# Fitting an antibody Fv to a DUF3301 domain-containing protein

The site on this DUF3301 domain-containing protein posed a problem of mixed chemistry. Acidic and basic side chains lay among nonpolar ones across a helix, several strands and a proline-containing loop, so a binder had to cover greasy surface while accommodating both kinds of charge.

Target: MLYTLSQWWPLLFVAVLAWYWLTAVKVKELAFQAAARRCNMEGVQLLDDSIALKVIKFQRGANGNMGFRREFAFEFTSTGNHRYQGWVIMQGSRNLSVELPPHRLQ

Starting Fv: VH: EVQLVESGGGLVKPGGSLKLSCTASGFDYDDLAMSWVRQTPEKRLEWVAFIMHDGNDKYYPDTVKGRFTISRDNAENTLYLQMSSLKSEDTAIYYCARNEYNTFAYWGLGTTLTVSS VL: DIQMTQSPSSLSASLGGRVTITCKASQDIGENLAWYQHKPGKGPRLLIHYADELLPGIPSRFSGSGSGRDYSFSISNLEPEDVATYYCLQTYSFFSFGAGTKLELK

Backbone model:
Amino acid sequence: MLYTLSQWWPLLFVAVLAWYWLTAVKVKELAFQAAARRCNMEGVQLLDDSIALKVIKFQRGANGNMGFRREFAFEFTSTGNHRYQGWVIMQGSRNLSVELPPHRLQ
Amino acid sequence: EVQLVESGGGLVKPGGSLKLSCTASGFDYDDLAMSWVRQTPEKRLEWVAFIMHDGNDKYYPDTVKGRFTISRDNAENTLYLQMSSLKSEDTAIYYCARNEYNTFAYWGLGTTLTVSS
Amino acid sequence: DIQMTQSPSSLSASLGGRVTITCKASQDIGENLAWYQHKPGKGPRLLIHYADELLPGIPSRFSGSGSGRDYSFSISNLEPEDVATYYCLQTYSFFSFGAGTKLELK
Repeated sequence: MLYTLSQWWPLLFVAVLAWYWLTAVKVKELAFQAAARRCNMEGVQLLDDSIALKVIKFQRGANGNMGFRREFAFEFTSTGNHRYQGWVIMQGSRNLSVELPPHRLQ
Repeated sequence: EVQLVESGGGLVKPGGSLKLSCTASGFDYDDLAMSWVRQTPEKRLEWVAFIMHDGNDKYYPDTVKGRFTISRDNAENTLYLQMSSLKSEDTAIYYCARNEYNTFAYWGLGTTLTVSS
Repeated sequence: DIQMTQSPSSLSASLGGRVTITCKASQDIGENLAWYQHKPGKGPRLLIHYADELLPGIPSRFSGSGSGRDYSFSISNLEPEDVATYYCLQTYSFFSFGAGTKLELK
């Protein structure tokens, strides 16, 4: 029985890592969708490969549950001449804000 | 309930300095960009400063660039505007505003700055 | 750099009537336009963003329209609480307000 338990610990560790990876991938997709919606509303073009996680914190959300706060940077353009950086803030899978700089076109 | 309360306005002579404060409550302050907007005696609205959620990126119109500095303390839910080299045309009611949708979604009641000799 | 020309500067109308205020931008702003109501002793109130989208809680008698450089704001079925000064705001590049329109009831 102890031999069986020692065999299960590596599988548990892999399962936890897989769960984290899958949830992180899902949250990044939700952040991309939020950035894309905001860019569409503003009439600017989101650069598809630009979204990147920059800040991650483990904290209590507004609903009282612990979860990850993730801050994603993304880039956008309006004319293709200049790239601007915006932010998407996520708490778990909930979008807290999308933030664009006021200086978008030169 | 979202509340923004400005303070620190007063009477200052030309060339003087003043620091305005704005205390925020009723929302998660560190999730959002913040701005200062002023209303001149002629009832015109003018944007004065913008700061990103983390305080790292700041933007100003040319009329105040180099004289005004926006800053924020996310631990104290407080926004600041440090003004220097004040001119008579800086006389206005200064509003603290919360940015959403790249606009000024919520505003305070304002604090009055008068610059005169 | 973007200038907003708002007209008229003042306007009187009867209770229950309809008014229209216009703003013209010095260049195409891609519907990045907001409308504000400002009453003395209070901060301005955001009514409309993206030219025609009402904020939650704003009565449907307020409306906006326009594209490119030319934008309109209308209030139908005027009520006493609509007495205020109204401003347009472009958010395309930095922030520029119109000069304002003071609305009074006859």

All structures were predicted, and each swap's effect was judged from a computed score, with nothing measured. Binder residues are marked HC (heavy chain) or LC (light chain) and numbered sequentially along each chain; unmarked residues belong to the target. Each mutant was built on the incumbent, the best design up to that point.

## Mutant 1

The swaps were LC asparagine 32 to aspartate and LC tyrosine 50 to lysine. Both old residues hydrogen-bonded to Glu42, the asparagine to its backbone, and the tyrosine also lay against Met41. The mutant was far inferior by the score. LC Lys50 hardly reached the helix, while LC Asp32 put a probably repulsive charge beside Glu42.

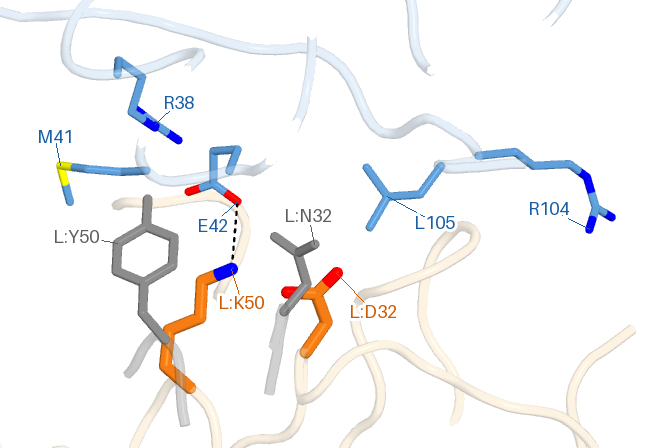
LC asparagine 32 to aspartate and tyrosine 50 to lysine near Met41 and Glu42, with old side chains gray, new ones orange and target residues blue. Each close-up shows one of several predicted models, with close polar atoms joined by dashes; the discussion ignores those that don't recur across predictions.

## Mutant 2

HC phenylalanine 50 to leucine came with HC tyrosine 59 to valine. Both rings had rested on Pro102, and the tyrosine on Pro101 too. The pair was predicted to destabilize the complex greatly. No reliable binding arrangement emerged, perhaps because smaller aliphatic groups covered the prolines poorly.

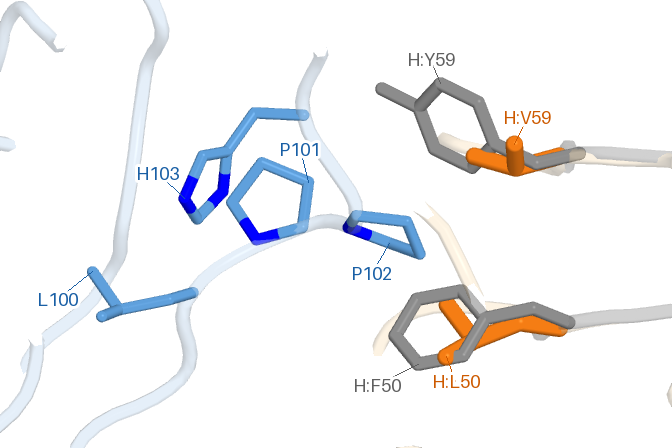
HC phenylalanine 50 to leucine and tyrosine 59 to valine beside Pro101 and Pro102.

## Mutant 3

LC threonine 91 to asparagine changed a residue with no lasting target contact, and LC serine 93 to isoleucine changed one hydrogen-bonded to the Leu105 backbone. By the score, the result was much inferior. The Fv could not be placed with confidence, so loss of the serine hydroxyl was only a possible cause.

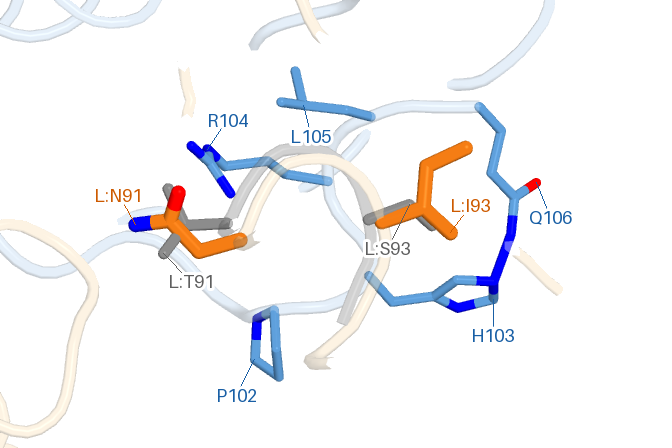
LC threonine 91 to asparagine and serine 93 to isoleucine along the loop from Pro102 to Gln106.

## Mutant 4

This mutant combined HC leucine 32 to phenylalanine with HC phenylalanine 50 to isoleucine. The leucine had grazed Ser97 and Glu99, and the original phenylalanine had met Pro102. A large destabilization was predicted. The binding geometry was uncertain, although removing a ring from Pro102 may again have contributed.

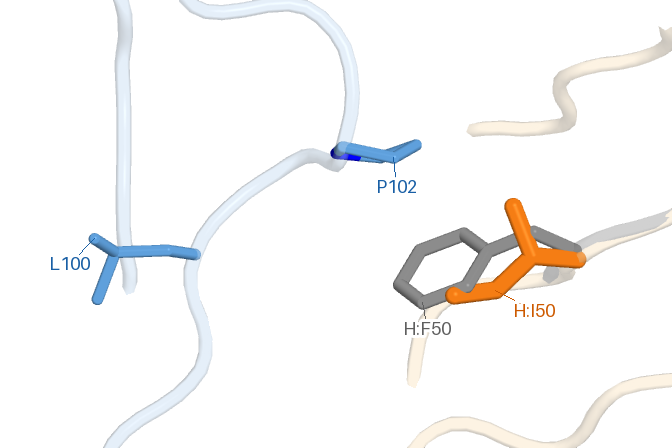
HC phenylalanine 50 to isoleucine near Leu100 and Pro102, overlaid on the earlier design's pose.

## Mutant 5

HC phenylalanine 50 to tryptophan enlarged the ring on Pro102, while HC asparagine 102 to valine replaced a residue that skimmed Arg38, Glu42 and the proline loop. The mutant proved far inferior by the score. HC Trp50 reached both prolines, but HC Met52 left Glu99 and Pro101 for Trp87, and HC Asp54 approached the like-charged Glu71. Either the added bulk or the lost amide could have disturbed the fit.

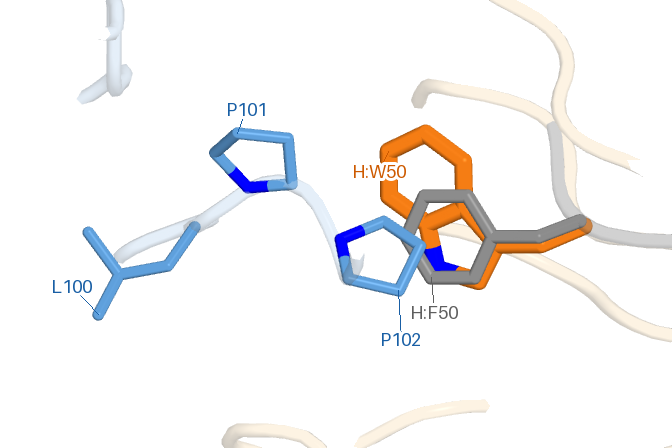
HC phenylalanine 50 to tryptophan beside Leu100, Pro101 and Pro102.

## Mutant 6

The swaps were HC aspartate 31 to isoleucine and LC glutamate 53 to arginine. The aspartate had formed a salt bridge with Arg69, touched Leu96 and made a backbone hydrogen bond to Ser97; the glutamate had scarcely met Met41. This design was superior by the score and became the incumbent.

HC Ile31 kept the backbone bond and nestled against both Ile89 and Leu96, while HC Asp30 took over the salt bridge. LC Arg53 settled on Met41. The pair plausibly added nonpolar contact without leaving Arg69 unpaired.

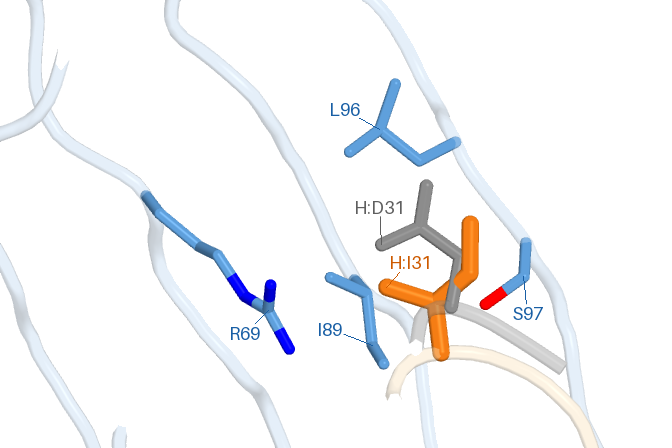
HC aspartate 31 to isoleucine among Arg69, Ile89, Leu96 and Ser97.

## Mutant 7

HC isoleucine 31 to valine shortened the side chain on Ile89 and Leu96, and HC tyrosine 59 to isoleucine replaced a ring spanning both prolines. Together they were predicted to destabilize the complex. HC Val31 retained the same partners, but HC Ile59 missed Pro101, and LC Tyr50 lost hydrogen bonds to Arg38 and Glu42. Thinner proline coverage was a likely factor.

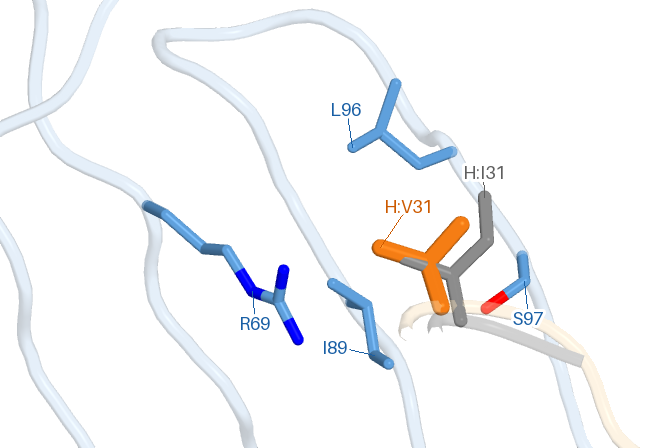
HC isoleucine 31 to valine next to Ile89 and Leu96.

## Mutant 8

HC phenylalanine 50 to isoleucine was paired with LC phenylalanine 94 to glycine. In the incumbent, the former ring touched both prolines, and the latter Pro102 and Arg104. The score rated this mutant inferior. HC Ile50 held only Pro102, LC Gly94 merely brushed the loop, and LC Tyr92 shifted from Leu105 to Arg104. The prolines were probably left too exposed.

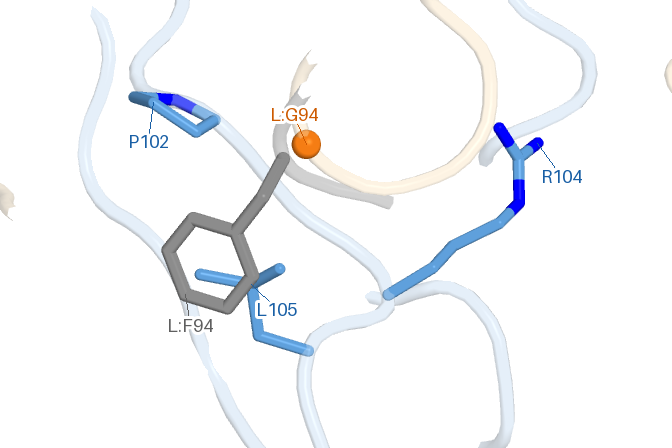
LC phenylalanine 94 to glycine near Pro102, Arg104 and Leu105.

## Mutant 9

HC histidine 53 to tyrosine accompanied HC asparagine 99 to aspartate. The histidine had hydrogen-bonded to Glu71 and Glu99 and leaned on Trp87 and Ile89; the asparagine had no consistent target partner. Predicted stability was essentially unchanged, and the incumbent stayed. HC Tyr53 preserved the packing and the Glu71 bond but not the bonds to Glu99. New contacts, from HC Tyr101 to Arg38 and HC Asn102 to Leu100, may have compensated.

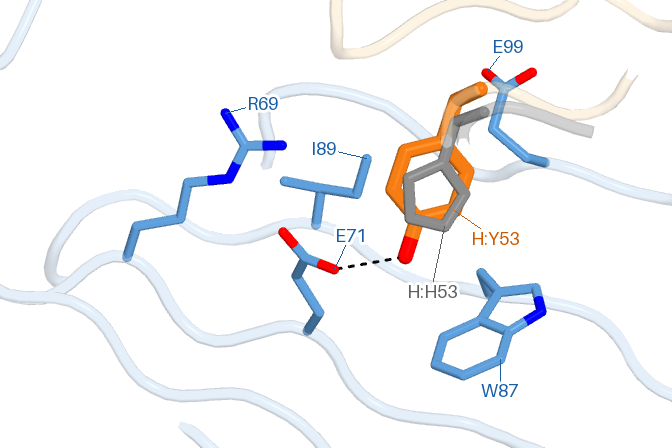
HC histidine 53 to tyrosine among Glu71, Trp87, Ile89 and Glu99.

## Mutant 10

LC tyrosine 92 to glycine and LC phenylalanine 94 to leucine replaced two rings, the first on Leu105 and the second on Pro102 and Arg104. The swaps were predicted to stabilize the complex, and both were carried forward. LC Gly92 made little contact, but LC Leu94 lay along Pro102, His103 and Arg104 and formed a backbone-to-backbone hydrogen bond with His103. Reduced bulk may have let the two main chains meet.

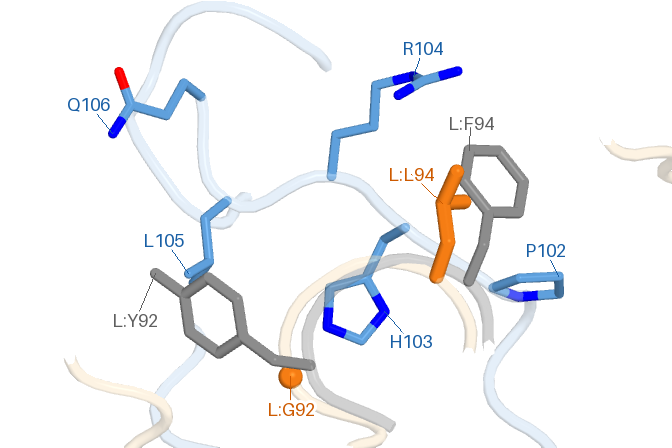
LC tyrosine 92 to glycine and phenylalanine 94 to leucine beside Pro102, His103, Arg104 and Leu105.

## Mutant 11

LC tyrosine 50 to aspartate altered a partner of Met41 and Glu42, while LC leucine 94 to histidine altered the residue lining Pro102 through Arg104. The mutant was about level by the score and was not adopted. LC Asp50 gained a salt bridge with Arg38, possibly offset by repulsion from Glu42. LC His94 kept the backbone bond to His103.

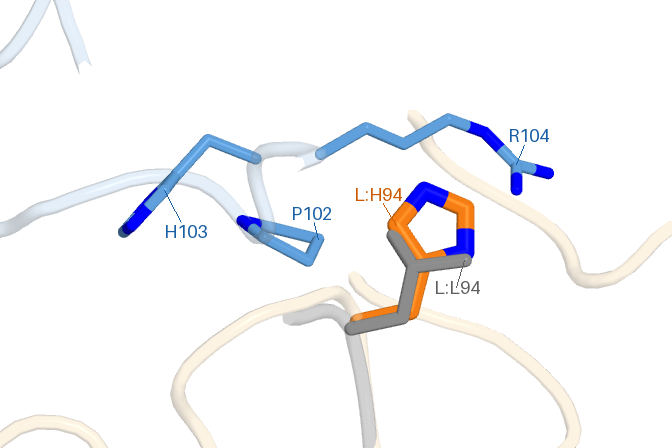
LC leucine 94 to histidine near Pro102, His103 and Arg104.

## Mutant 12

The swaps were HC leucine 32 to arginine and LC serine 93 to arginine. The leucine had lightly touched Ser97 and Glu99, and the serine had bonded to the Leu105 backbone. Destabilization was predicted. HC Arg32 remained peripheral, whereas LC Arg93 gave up that bond and pressed against Arg104, where like charges probably repelled. Some HC contacts with Glu99 and Pro102 also disappeared.

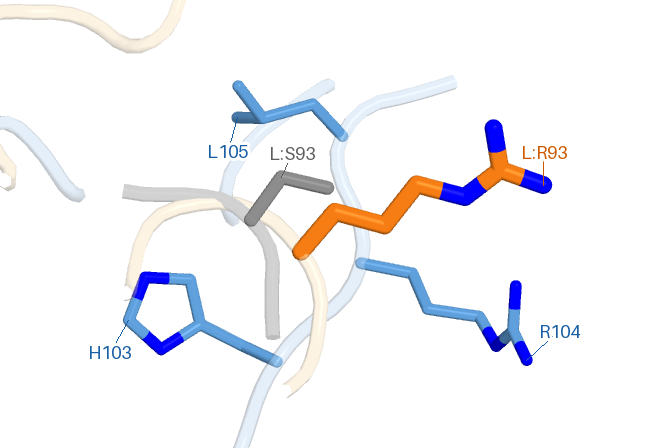
LC serine 93 to arginine beside His103, Arg104 and Leu105.

## Mutant 13

HC alanine 33 to lysine came with HC tyrosine 59 to leucine. The alanine had sat against Glu99 with a backbone hydrogen bond, and the tyrosine had covered both prolines. By the score, this design was far inferior. HC Lys33 formed a salt bridge with Glu99 but approached Arg38, and the earlier hydrogen bonds from HC positions 33 and 53 to Glu99 vanished. HC Leu59 missed Pro101. One new ion pair apparently could not repay these costs.

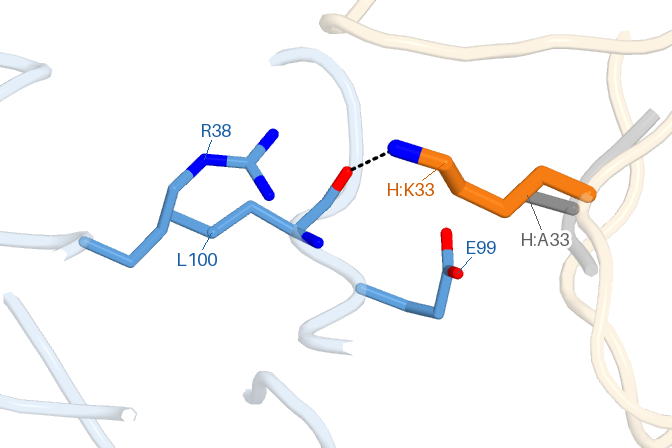
HC alanine 33 to lysine among Arg38, Glu99 and Leu100.

## Mutant 14

HC aspartate 57 to alanine changed a residue at the fringe of Trp87, and LC asparagine 32 to glutamate changed one bonded to the Glu42 backbone. The complex was predicted to be destabilized. HC Ala57 had no persistent contact, LC Glu32 sat near Glu42, and LC Tyr50 lost its bond to that residue. As in mutant 1, repulsion between acids seemed likely.

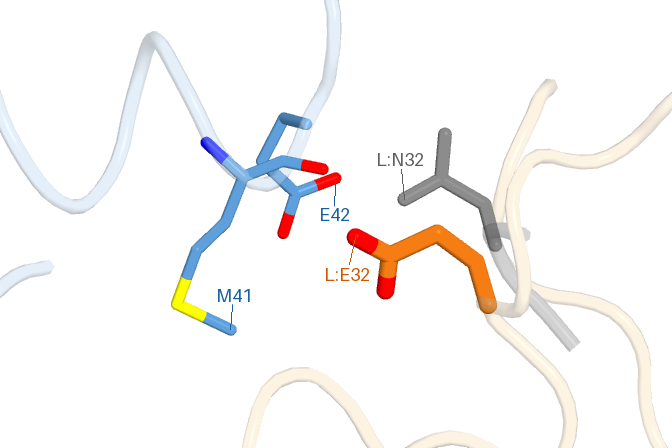
LC asparagine 32 to glutamate near Met41 and Glu42.

## Mutant 15

HC asparagine 102 to aspartate and LC serine 93 to tyrosine replaced residues hydrogen-bonded to Glu42 and the Leu105 backbone, respectively. The result was inferior by the score. HC Asp102 formed salt bridges with Arg38 and Arg104 but lay close to Glu42, while LC Tyr93 rested on Gln106. Repulsion and the lost hydrogen bonds may have outweighed the new bridges.

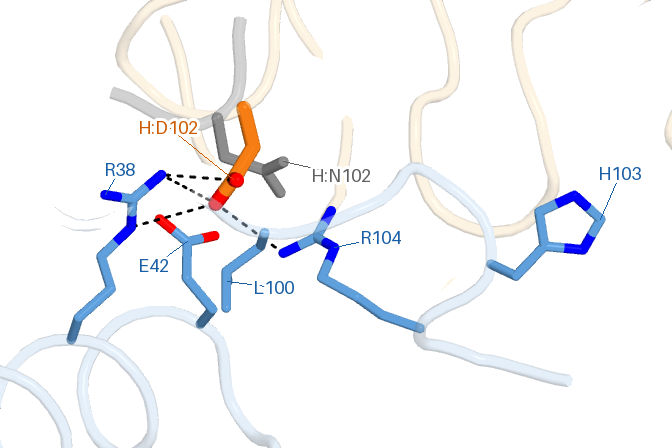
HC asparagine 102 to aspartate among Arg38, Glu42 and Arg104.

## Mutant 16

HC histidine 53 to aspartate was combined with LC leucine 94 to tyrosine. The histidine had linked Glu71 and Glu99, and the leucine had lined Pro102 through Arg104. These swaps were predicted to destabilize the complex severely. No dependable structure resulted, but an acid between two glutamates was a plausible cause, as was renewed bulk at LC position 94.

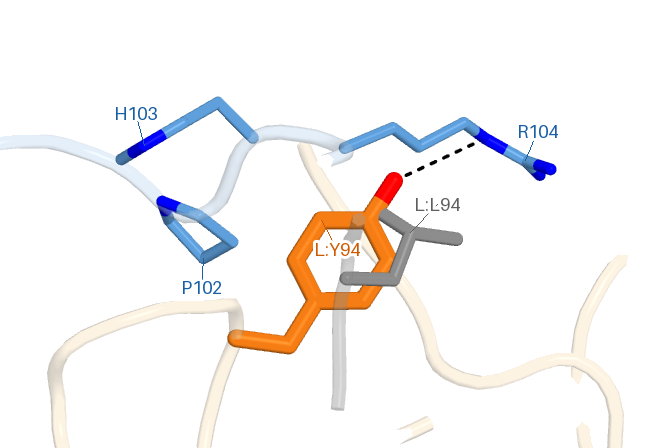
LC leucine 94 to tyrosine beside Pro102, His103 and Arg104.

## Mutant 17

HC asparagine 102 to serine changed a hydrogen-bond partner of Glu42, and LC phenylalanine 95 to tyrosine added a hydroxyl to a ring on Pro102. Superior by the score, this mutant became the incumbent. HC Ser102 bonded to both Arg38 and Glu42, while LC Tyr95 stayed on Pro102. A small neutral hydroxyl, able to donate and accept hydrogen bonds, probably suited the opposite charges, although neither swap was tested alone.

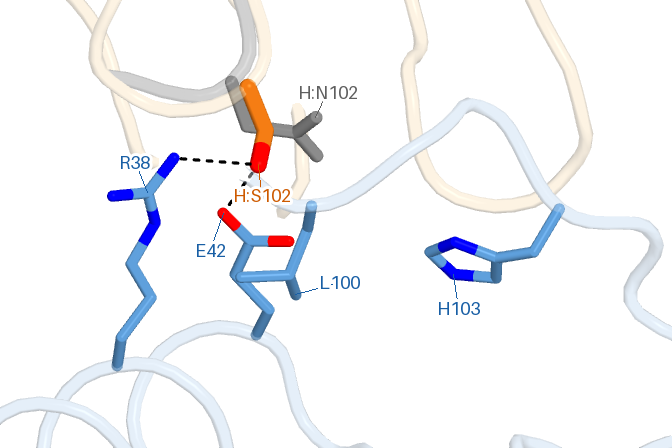
HC asparagine 102 to serine near Arg38 and Glu42.

## The resulting design

Mutant 17 was the best overall, far superior to the start by the score. It carried HC Ile31 and LC Arg53 from mutant 6, LC Gly92 and LC Leu94 from mutant 10, and its own HC Ser102 and LC Tyr95.

Final Fv: VH: EVQLVESGGGLVKPGGSLKLSCTASGFDYDILAMSWVRQTPEKRLEWVAFIMHDGNDKYYPDTVKGRFTISRDNAENTLYLQMSSLKSEDTAIYYCARNEYSTFAYWGLGTTLTVSS VL: DIQMTQSPSSLSASLGGRVTITCKASQDIGENLAWYQHKPGKGPRLLIHYADRLLPGIPSRFSGSGSGRDYSFSISNLEPEDVATYYCLQTGSLYSFGAGTKLELK

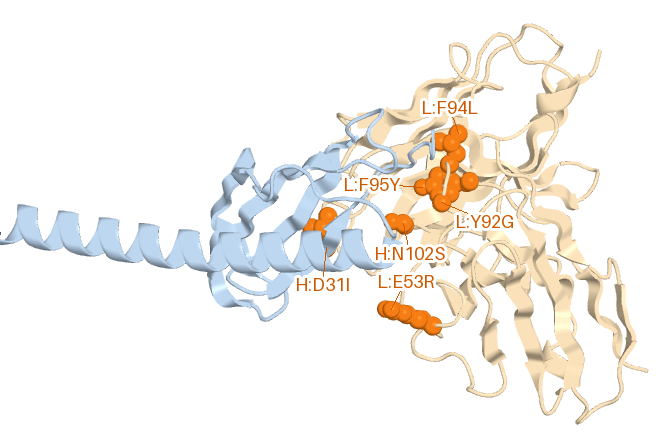
The final complex, with the target pale blue, the binder pale orange and side chains that differ from the start as orange spheres.

## What this target wanted from a binder

Because swaps came in pairs, single-position preferences remained inferences. Around Pro101 and Pro102, the predictions favored the aromatic rings of HC Phe50, HC Tyr59 and LC Tyr95. Further along that loop they favored modest side chains, with LC Gly92 beside LC Ser93 and LC Leu94, both of which bonded to the target's backbone.

On the strands, they favored nonpolar HC Ile31 against Ile89 and Leu96, acidic HC Asp30 at Arg69, small HC Ala33 at Glu99, and a hydrogen-bonding ring, histidine or tyrosine, at HC position 53. On the helix, they favored neutral polar groups around Glu42, namely HC Ser102, LC Asn32 and LC Tyr50, with LC Arg53 against Met41.

The predictions disfavored mutants with aliphatic residues at HC positions 50 or 59, tryptophan at HC position 50, or larger replacements for LC Ser93. A new charge placed beside a like charge at best broke even, including when it also made a salt bridge.